The target was the nucleoid-associated protein YbaB from Actinomycetes, or possibly one domain of it. Its binding site ran along mostly helical surfaces, where hydrophobic side chains lay among charged ones, and extended into neighboring loops.

Target sequence: MVEALGRTPEEIRQTLRKQMAEAEKRASDARELVDLIKNAKASGFDSRREVEVEVDPDGRLVKLSIDDEALEDADARDVEDAIMEAYADAGRNMRDYIHRQTTERFGDDGGTLKDYLTNLDANLGSLGR

The starting design was a 63-residue minibinder that engaged this site through two helices and the loop between them.

Starting sequence: MREFILESIKEASAFYSRKADEIVALAKENSGSQTIVGLLQAMYDDIKIGPEETRNQLEALLN

Modelled complex:
């Protein structure tokens, strides 16, 4: 954000150096955050932990695992419900991970990042609905 | 003072342009992820807004 620059050359120089350093840090933090998110996976489970789903940062299913013993005691509806529950759980875990990594680096920002994080909540927090 | 302000506008403009280019390059590298591209768009918008406001403040000091 741009601040008042000051009135003397020294004040103006100091404010500009601060603003440019903040922009440099933001660019560097964005690269670090991208590196962290790029290959991230998040697992989720149903309440009985019989089904595991992994998702990537965009909510794409990258792994599905169903315990063999769960199949012995369940009809298809039970398994379908467990998959959807695990998928929802994985989505929430990925959303929480990205949210935490973002806020640790950029803080509780009321600006453009707030809108981004709100959209992330909508996209990943409602998987399997 | 005028020469200092004009040099400051030139330096700041070049700096912000380089940072904006870095963000664009990173977005191109990660174009398969809407989550990553969305983050980088937010960063790009923030960086692009700053230079215009800074330039306007410096130009006001010329008067």
């Amino acid at each position: 954000m741009v601040e008042a620059l000051g009135r003397t050359p020294e004040e103006i120089r100091q404010t500009l150096r601060k603003q440019m350093a903040e922009a440099e840090k933001r660019a560097s933090d964005a690269r670090e955050l991208v590196d962290l998110i790029k290959n991230a996976k998040a697992s989720g489970f149903d309440s009985r932990r019989e089904v595991e789903v992994e998702v990537d940062p965009d909510g794409r299913l990258v792994k599905l695992s169903i315990d063999d013993e769960a199949l012995e005691d369940a009809d298809a509806r039970d398994v379908e419900d467990a998959i959807m529950e695990a998928y929802a759980d994985a989505g929430r875990n990925m959303r929480d991970y990205i949210h935490r990594q973002t806020t640790e680096r950029f803080g509780d920002d009321g600006g453009t990042l707030k809108d981004y994080l709100t959209n992330l909540d909508a996209n990943l927090g409602s998987l399997g609905r | 003072m005028r020469e200092f302000i004009l040099e400051s506008i030139k330096e700041a403009s070049a700096f912000y342009s380089r940072k904006a280019d870095e963000i664009v390059a990173l977005a191109k590298e990660n174009s398969g992820s809407q989550t990553i591209v969305g983050l980088l768009q937010a960063m790009y918008d923030d960086i692009k807004i700053g230079p215009e406001e800074t330039r306007n403040q410096l130009e006001a000091l010329l008067n």

All structures and effects on binding were computed rather than measured. Each trial was made from, and compared with, the current lead, initially the starting design.

## Trial 1: A42H

A42H, in binder helix 2, left predicted binding essentially unchanged. Alanine had rested against target Thr112; histidine added a hydrogen bond to it and reached target Leu113. Binder Met43 lost its own contact with Leu113, perhaps offsetting the gain. The substitution was not kept.

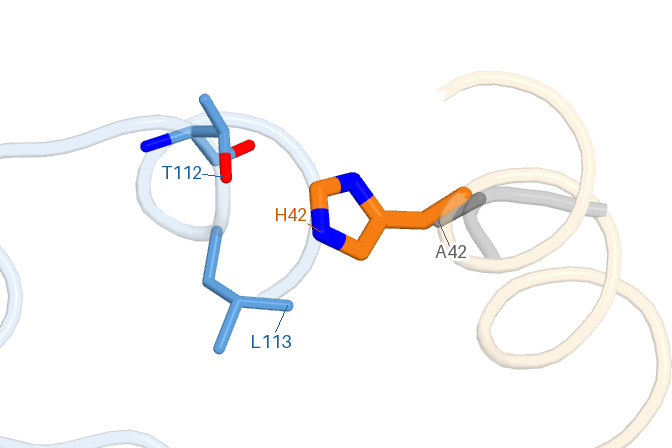
A42H beside target Thr112 and Leu113, with the old side chain in gray, the new one in orange and target residues in blue. Here and below, any dashes link polar atoms that lie close in one sampled model; only those that persist from model to model count as bonds in the text.

## Trial 2: A14E

The calculation was indifferent to A14E, in helix 1. Neither alanine nor glutamate made steady contact with the target, so the added charge presumably had no partner there. The current lead stood.

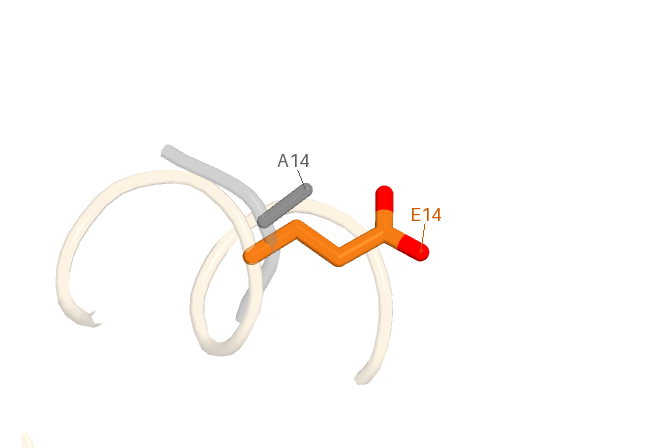
A14E, with no target residue close enough to be drawn.

## Trial 3: E11Q/I36K

E11Q/I36K was predicted to impair binding and was discarded. In helix 2, Ile36 had nestled against target Val34, Ile37 and Lys38, whereas lysine retained only Ile37. In helix 1, glutamine lost the marginal contact of Glu11 with target Met20. Binder Leu26 and Met43 also parted from target Val34 and Leu113, respectively. A positive charge probably suited the hydrophobic patch beside Lys38 poorly, although neither substitution was tested alone.

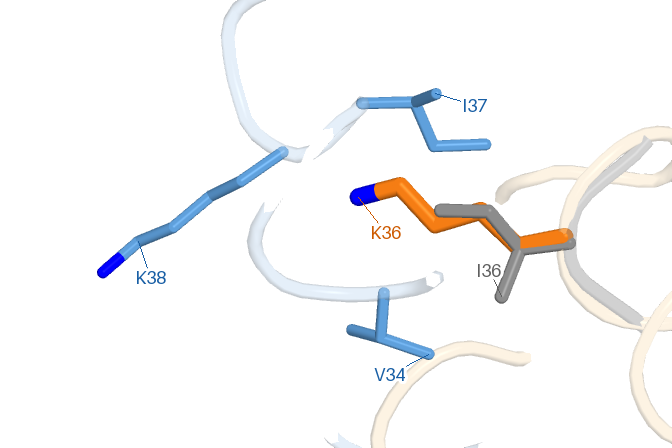
I36K with target Val34, Ile37 and Lys38.

## Trial 4: E53W

Predicted affinity was about the same with E53W, in helix 2. Glutamate had touched target Val2, while tryptophan lay against Gln19 instead. Binder Leu61 picked up Val2, and binder Asp45 met target Thr112. The large ring seemed mainly to redistribute contacts and was not retained.

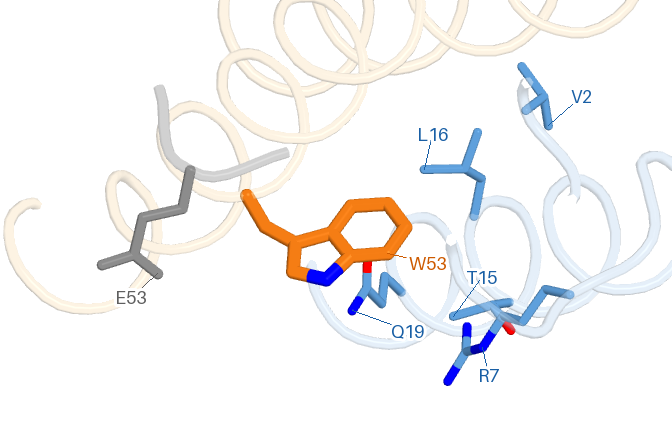
E53W with target residues including Val2, Leu16 and Gln19.

## Trial 5: F4V/T35N

The calculation disfavored F4V/T35N, and the pair was dropped. Phe4, in helix 1, had covered target Pro9, Ile12 and Arg13; valine only grazed Arg13. In helix 2, asparagine preserved the hydrogen bond from Thr35 to the target Pro57 backbone and a backbone hydrogen bond with Asp58. It reached target Leu120 but lost the side-chain bond to Asp58, the backbone bond to Tyr116 and the close fit against Pro57. Threonine may have matched this polar network better, but the two effects were not separated.

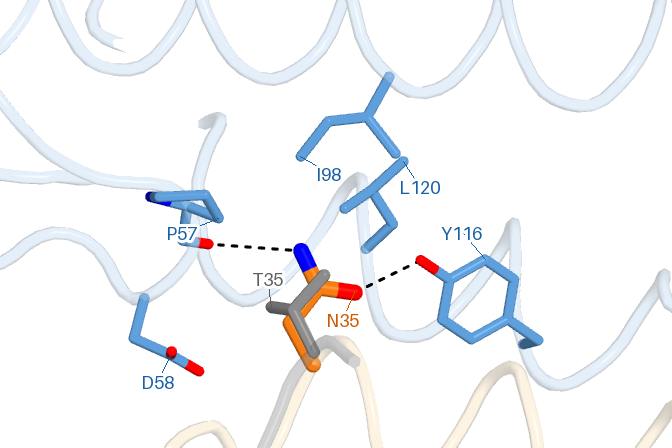
T35N with target Pro57, Asp58, Ile98, Tyr116 and Leu120.

## Trial 6: K19L

K19L, in helix 1, was predicted to improve binding and gave the new current lead. Lysine had formed a salt bridge with target Glu24. Leucine gave this up but stayed against Glu24 and added Ala23. Elsewhere, binder Ala42 gained target Leu113, while Met43 lost target Arg26 and Leu113. Exposed salt bridges often contribute little in water, so covering nonpolar surface may have been worth more.

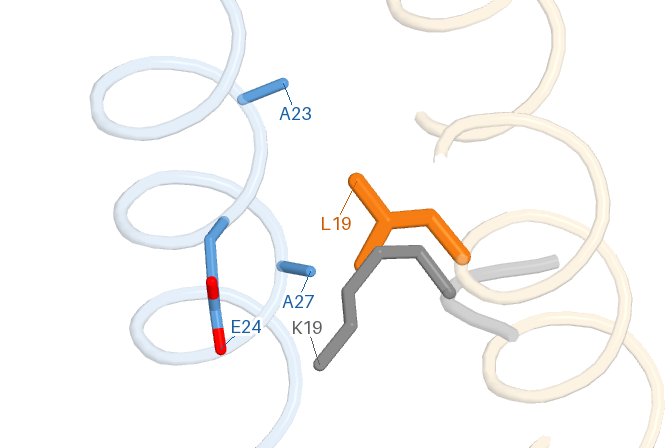
K19L with target Ala23, Glu24 and Ala27.

## Trial 7: L39F

Predicted affinity was higher with L39F, in helix 2, which was carried forward. Leucine had contacted target Leu33 and Tyr116. Phenylalanine kept both and extended to Ala30, Val34, Phe106 and Leu113, while binder Met43 regained target Arg26. The ring appeared to fill a hydrophobic, partly aromatic pocket that leucine had left incompletely occupied.

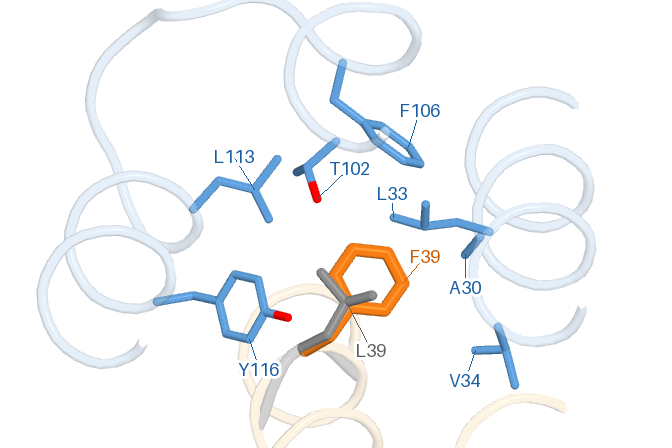
L39F among target Ala30, Leu33, Val34, Thr102, Phe106, Leu113 and Tyr116.

## Trial 8: T54R

T54R, in helix 2, made no appreciable difference to predicted binding and was set aside. Threonine had hydrogen-bonded to target Gln19, whereas arginine stretched across Leu5, Leu16 and Gln19. Broader contact may have just compensated for the lost bond.

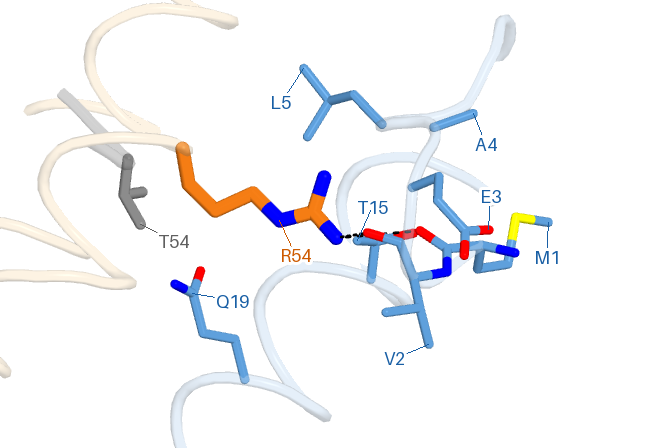
T54R with target residues including Val2, Leu5, Thr15 and Gln19.

## Trial 9: F15H

The calculation neither favored nor disfavored F15H, in helix 1. Like phenylalanine, histidine leaned on target Met20, and it added a hydrogen bond to that residue's backbone and a contact with Glu24. The cost of removing water from a polar ring possibly canceled these gains. Phe15 stayed.

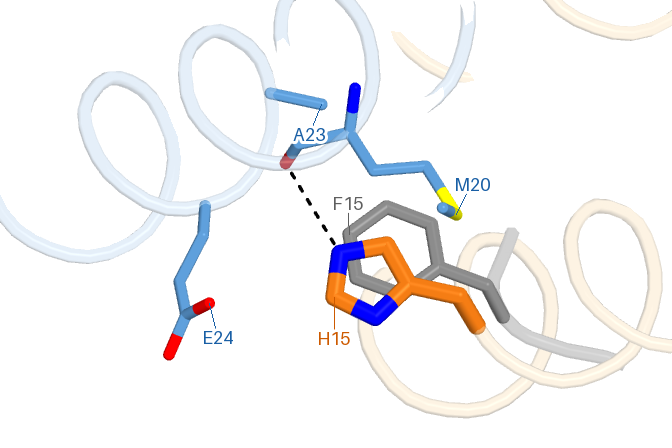
F15H with target Met20, Ala23 and Glu24.

## Trial 10: L19F

L19F, in helix 1, lowered predicted affinity, so leucine was retained. Both side chains touched target Ala23 and Glu24, and binder Ala42 gained target Leu113, so the contacts did not explain the decline. The rigid ring may have fitted this helical surface less comfortably.

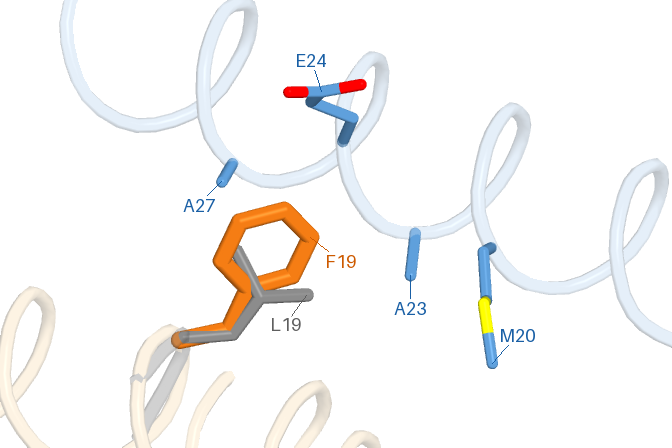
L19F with target Met20, Ala23, Glu24 and Ala27.

## Trial 11: F15L/A42Y

F15L/A42Y was predicted to leave binding much as it was and was not adopted. In helix 1, Leu15 maintained contact with target Met20 and added Glu24. In helix 2, Tyr42 stayed against target Thr112 and reached Leu113, but lacked the backbone hydrogen bond that alanine made with Thr112 in the current lead. Together with the histidine variants, this suggested that both positions were tolerant.

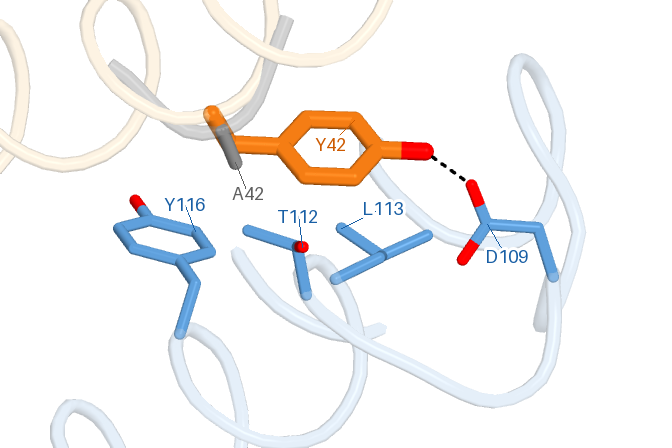
A42Y with target Asp109, Thr112, Leu113 and Tyr116.

## Trial 12: F4D

Predicted affinity held roughly steady with F4D, in helix 1, and the current lead was unchanged. Aspartate exchanged the ring's contacts with target Pro9, Ile12 and Arg13 for a salt bridge to Arg13. Binder Ile5 took over Pro9 and Ile12, plausibly cushioning the loss, although some contacts elsewhere lapsed.

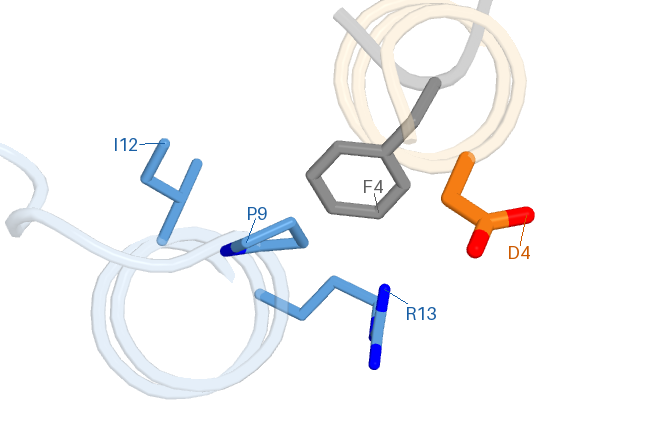
F4D with target Pro9, Ile12 and Arg13.

## Trial 13: E11T/S33Y

E11T/S33Y was predicted to impair binding severely and was rejected. Ser33, in the binder's connecting loop, had hydrogen-bonded to target Asp58, while Glu11, in helix 1, had only brushed target Met20. The variant could not be placed reliably on the target, leaving its contacts unknown. Bulky tyrosine may have disrupted the fit between the loops, but a contribution from E11T could not be excluded.

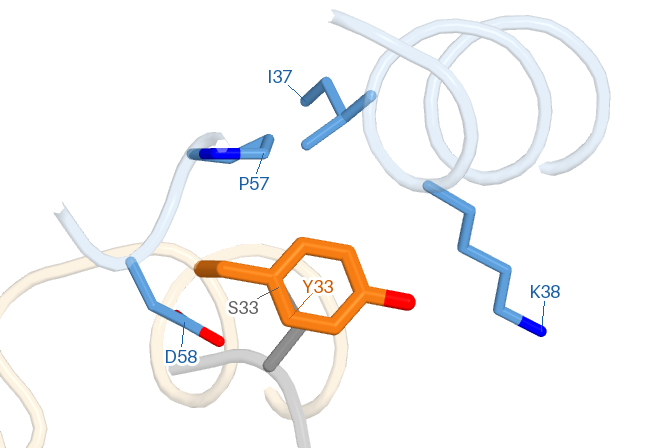
S33Y with target Ile37, Lys38, Pro57 and Asp58.

## Trial 14: G32I

G32I, in the connecting loop, was about neutral in the calculation and was not kept. Glycine and isoleucine both formed a backbone hydrogen bond with target Arg60, which probably explained why the side chain mattered little.

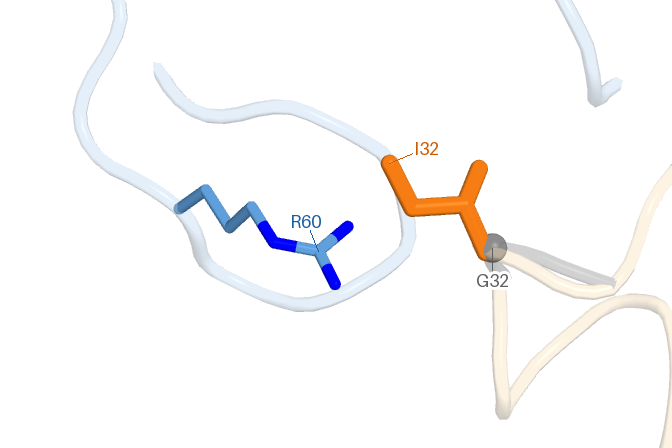
G32I with target Arg60.

## Trial 15: S8L/K48M

The calculation favored S8L/K48M, and both substitutions entered the current lead. In helix 1, Ser8 had scarcely reached target Leu16, whereas leucine settled against Arg13 and Leu16. Nearby, binder Glu11 gained a salt bridge to target Arg17 and contact with Met20, and binder Ala12 met Leu16. Position 48, in helix 2, had no steady target contact before or after. Added hydrophobic contact along helix 1 was a plausible cause, though neither substitution was isolated.

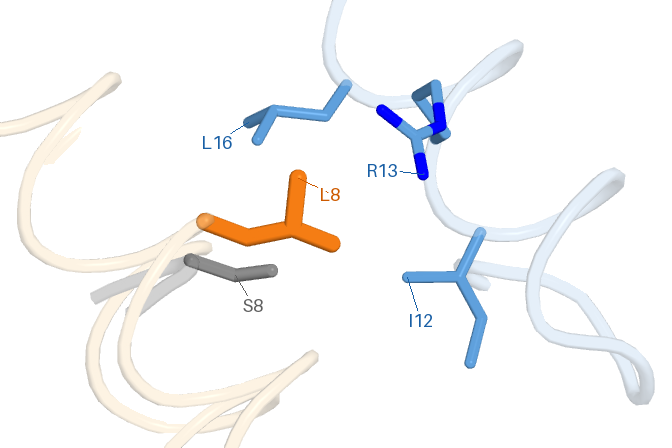
S8L with target Ile12, Arg13 and Leu16.

## Trial 16: P51K

P51K, in helix 2, raised predicted affinity and was retained. Neither residue made steady contact with the target, so the effect was presumably indirect: proline lacks the amide hydrogen used in helical hydrogen bonding, and lysine may have allowed a more regular helix. Binder Ile5 gained target Ile12, Glu11 formed a salt bridge with target Arg13, and Gln57 hydrogen-bonded to the target Glu3 backbone. Some contacts gained in the previous trial disappeared.

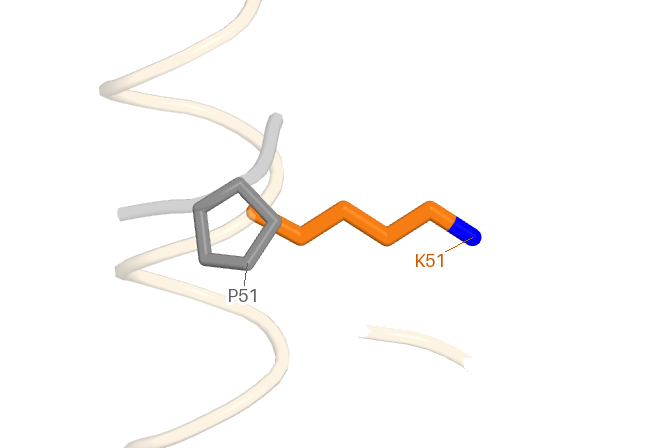
P51K, with no target residue near enough to be shown.

## Final design and target preferences

The best design overall carried S8L/K19L/L39F/K48M/P51K. Its predicted affinity was far higher than that of the starting design, and its interface was modelled with confidence.

Final sequence: MREFILELIKEASAFYSRLADEIVALAKENSGSQTIVGFLQAMYDDIMIGKEETRNQLEALLN

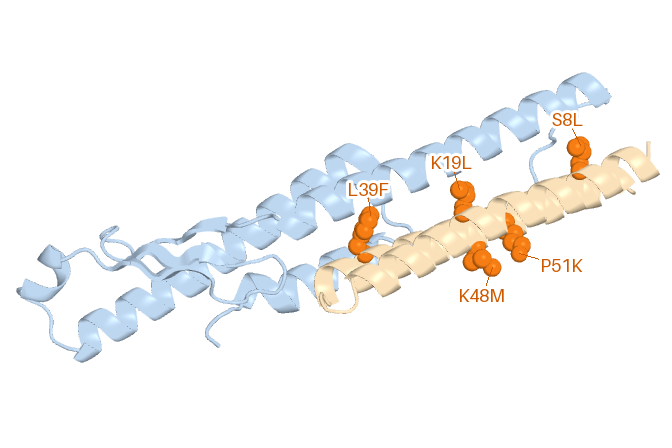
The final complex, with the target in pale blue, the binder in pale orange and side chains that differ from the start as orange spheres.

The predictions favored hydrophobic side chains sized to their sites. The clearest cases were phenylalanine at binder position 39, in the pocket around target Leu33, Phe106 and Tyr116, and leucine rather than lysine or phenylalanine at position 19. They also favored lysine over proline at position 51, within helix 2 but outside the interface.

Paired substitutions gave more tentative support to leucine at position 8 against target Leu16, isoleucine at position 36 against target Val34 and Ile37, and small hydroxyl-bearing residues at positions 33 and 35 beside target Asp58. With the same caveat, the predictions argued against a positive charge at 36, bulk at 33 and asparagine at 35; both pairs that replaced Glu11 were also disfavored. Binder positions 4, 14, 15, 32, 42, 53 and 54 each accepted at least one replacement without predicted benefit, even where it added contacts.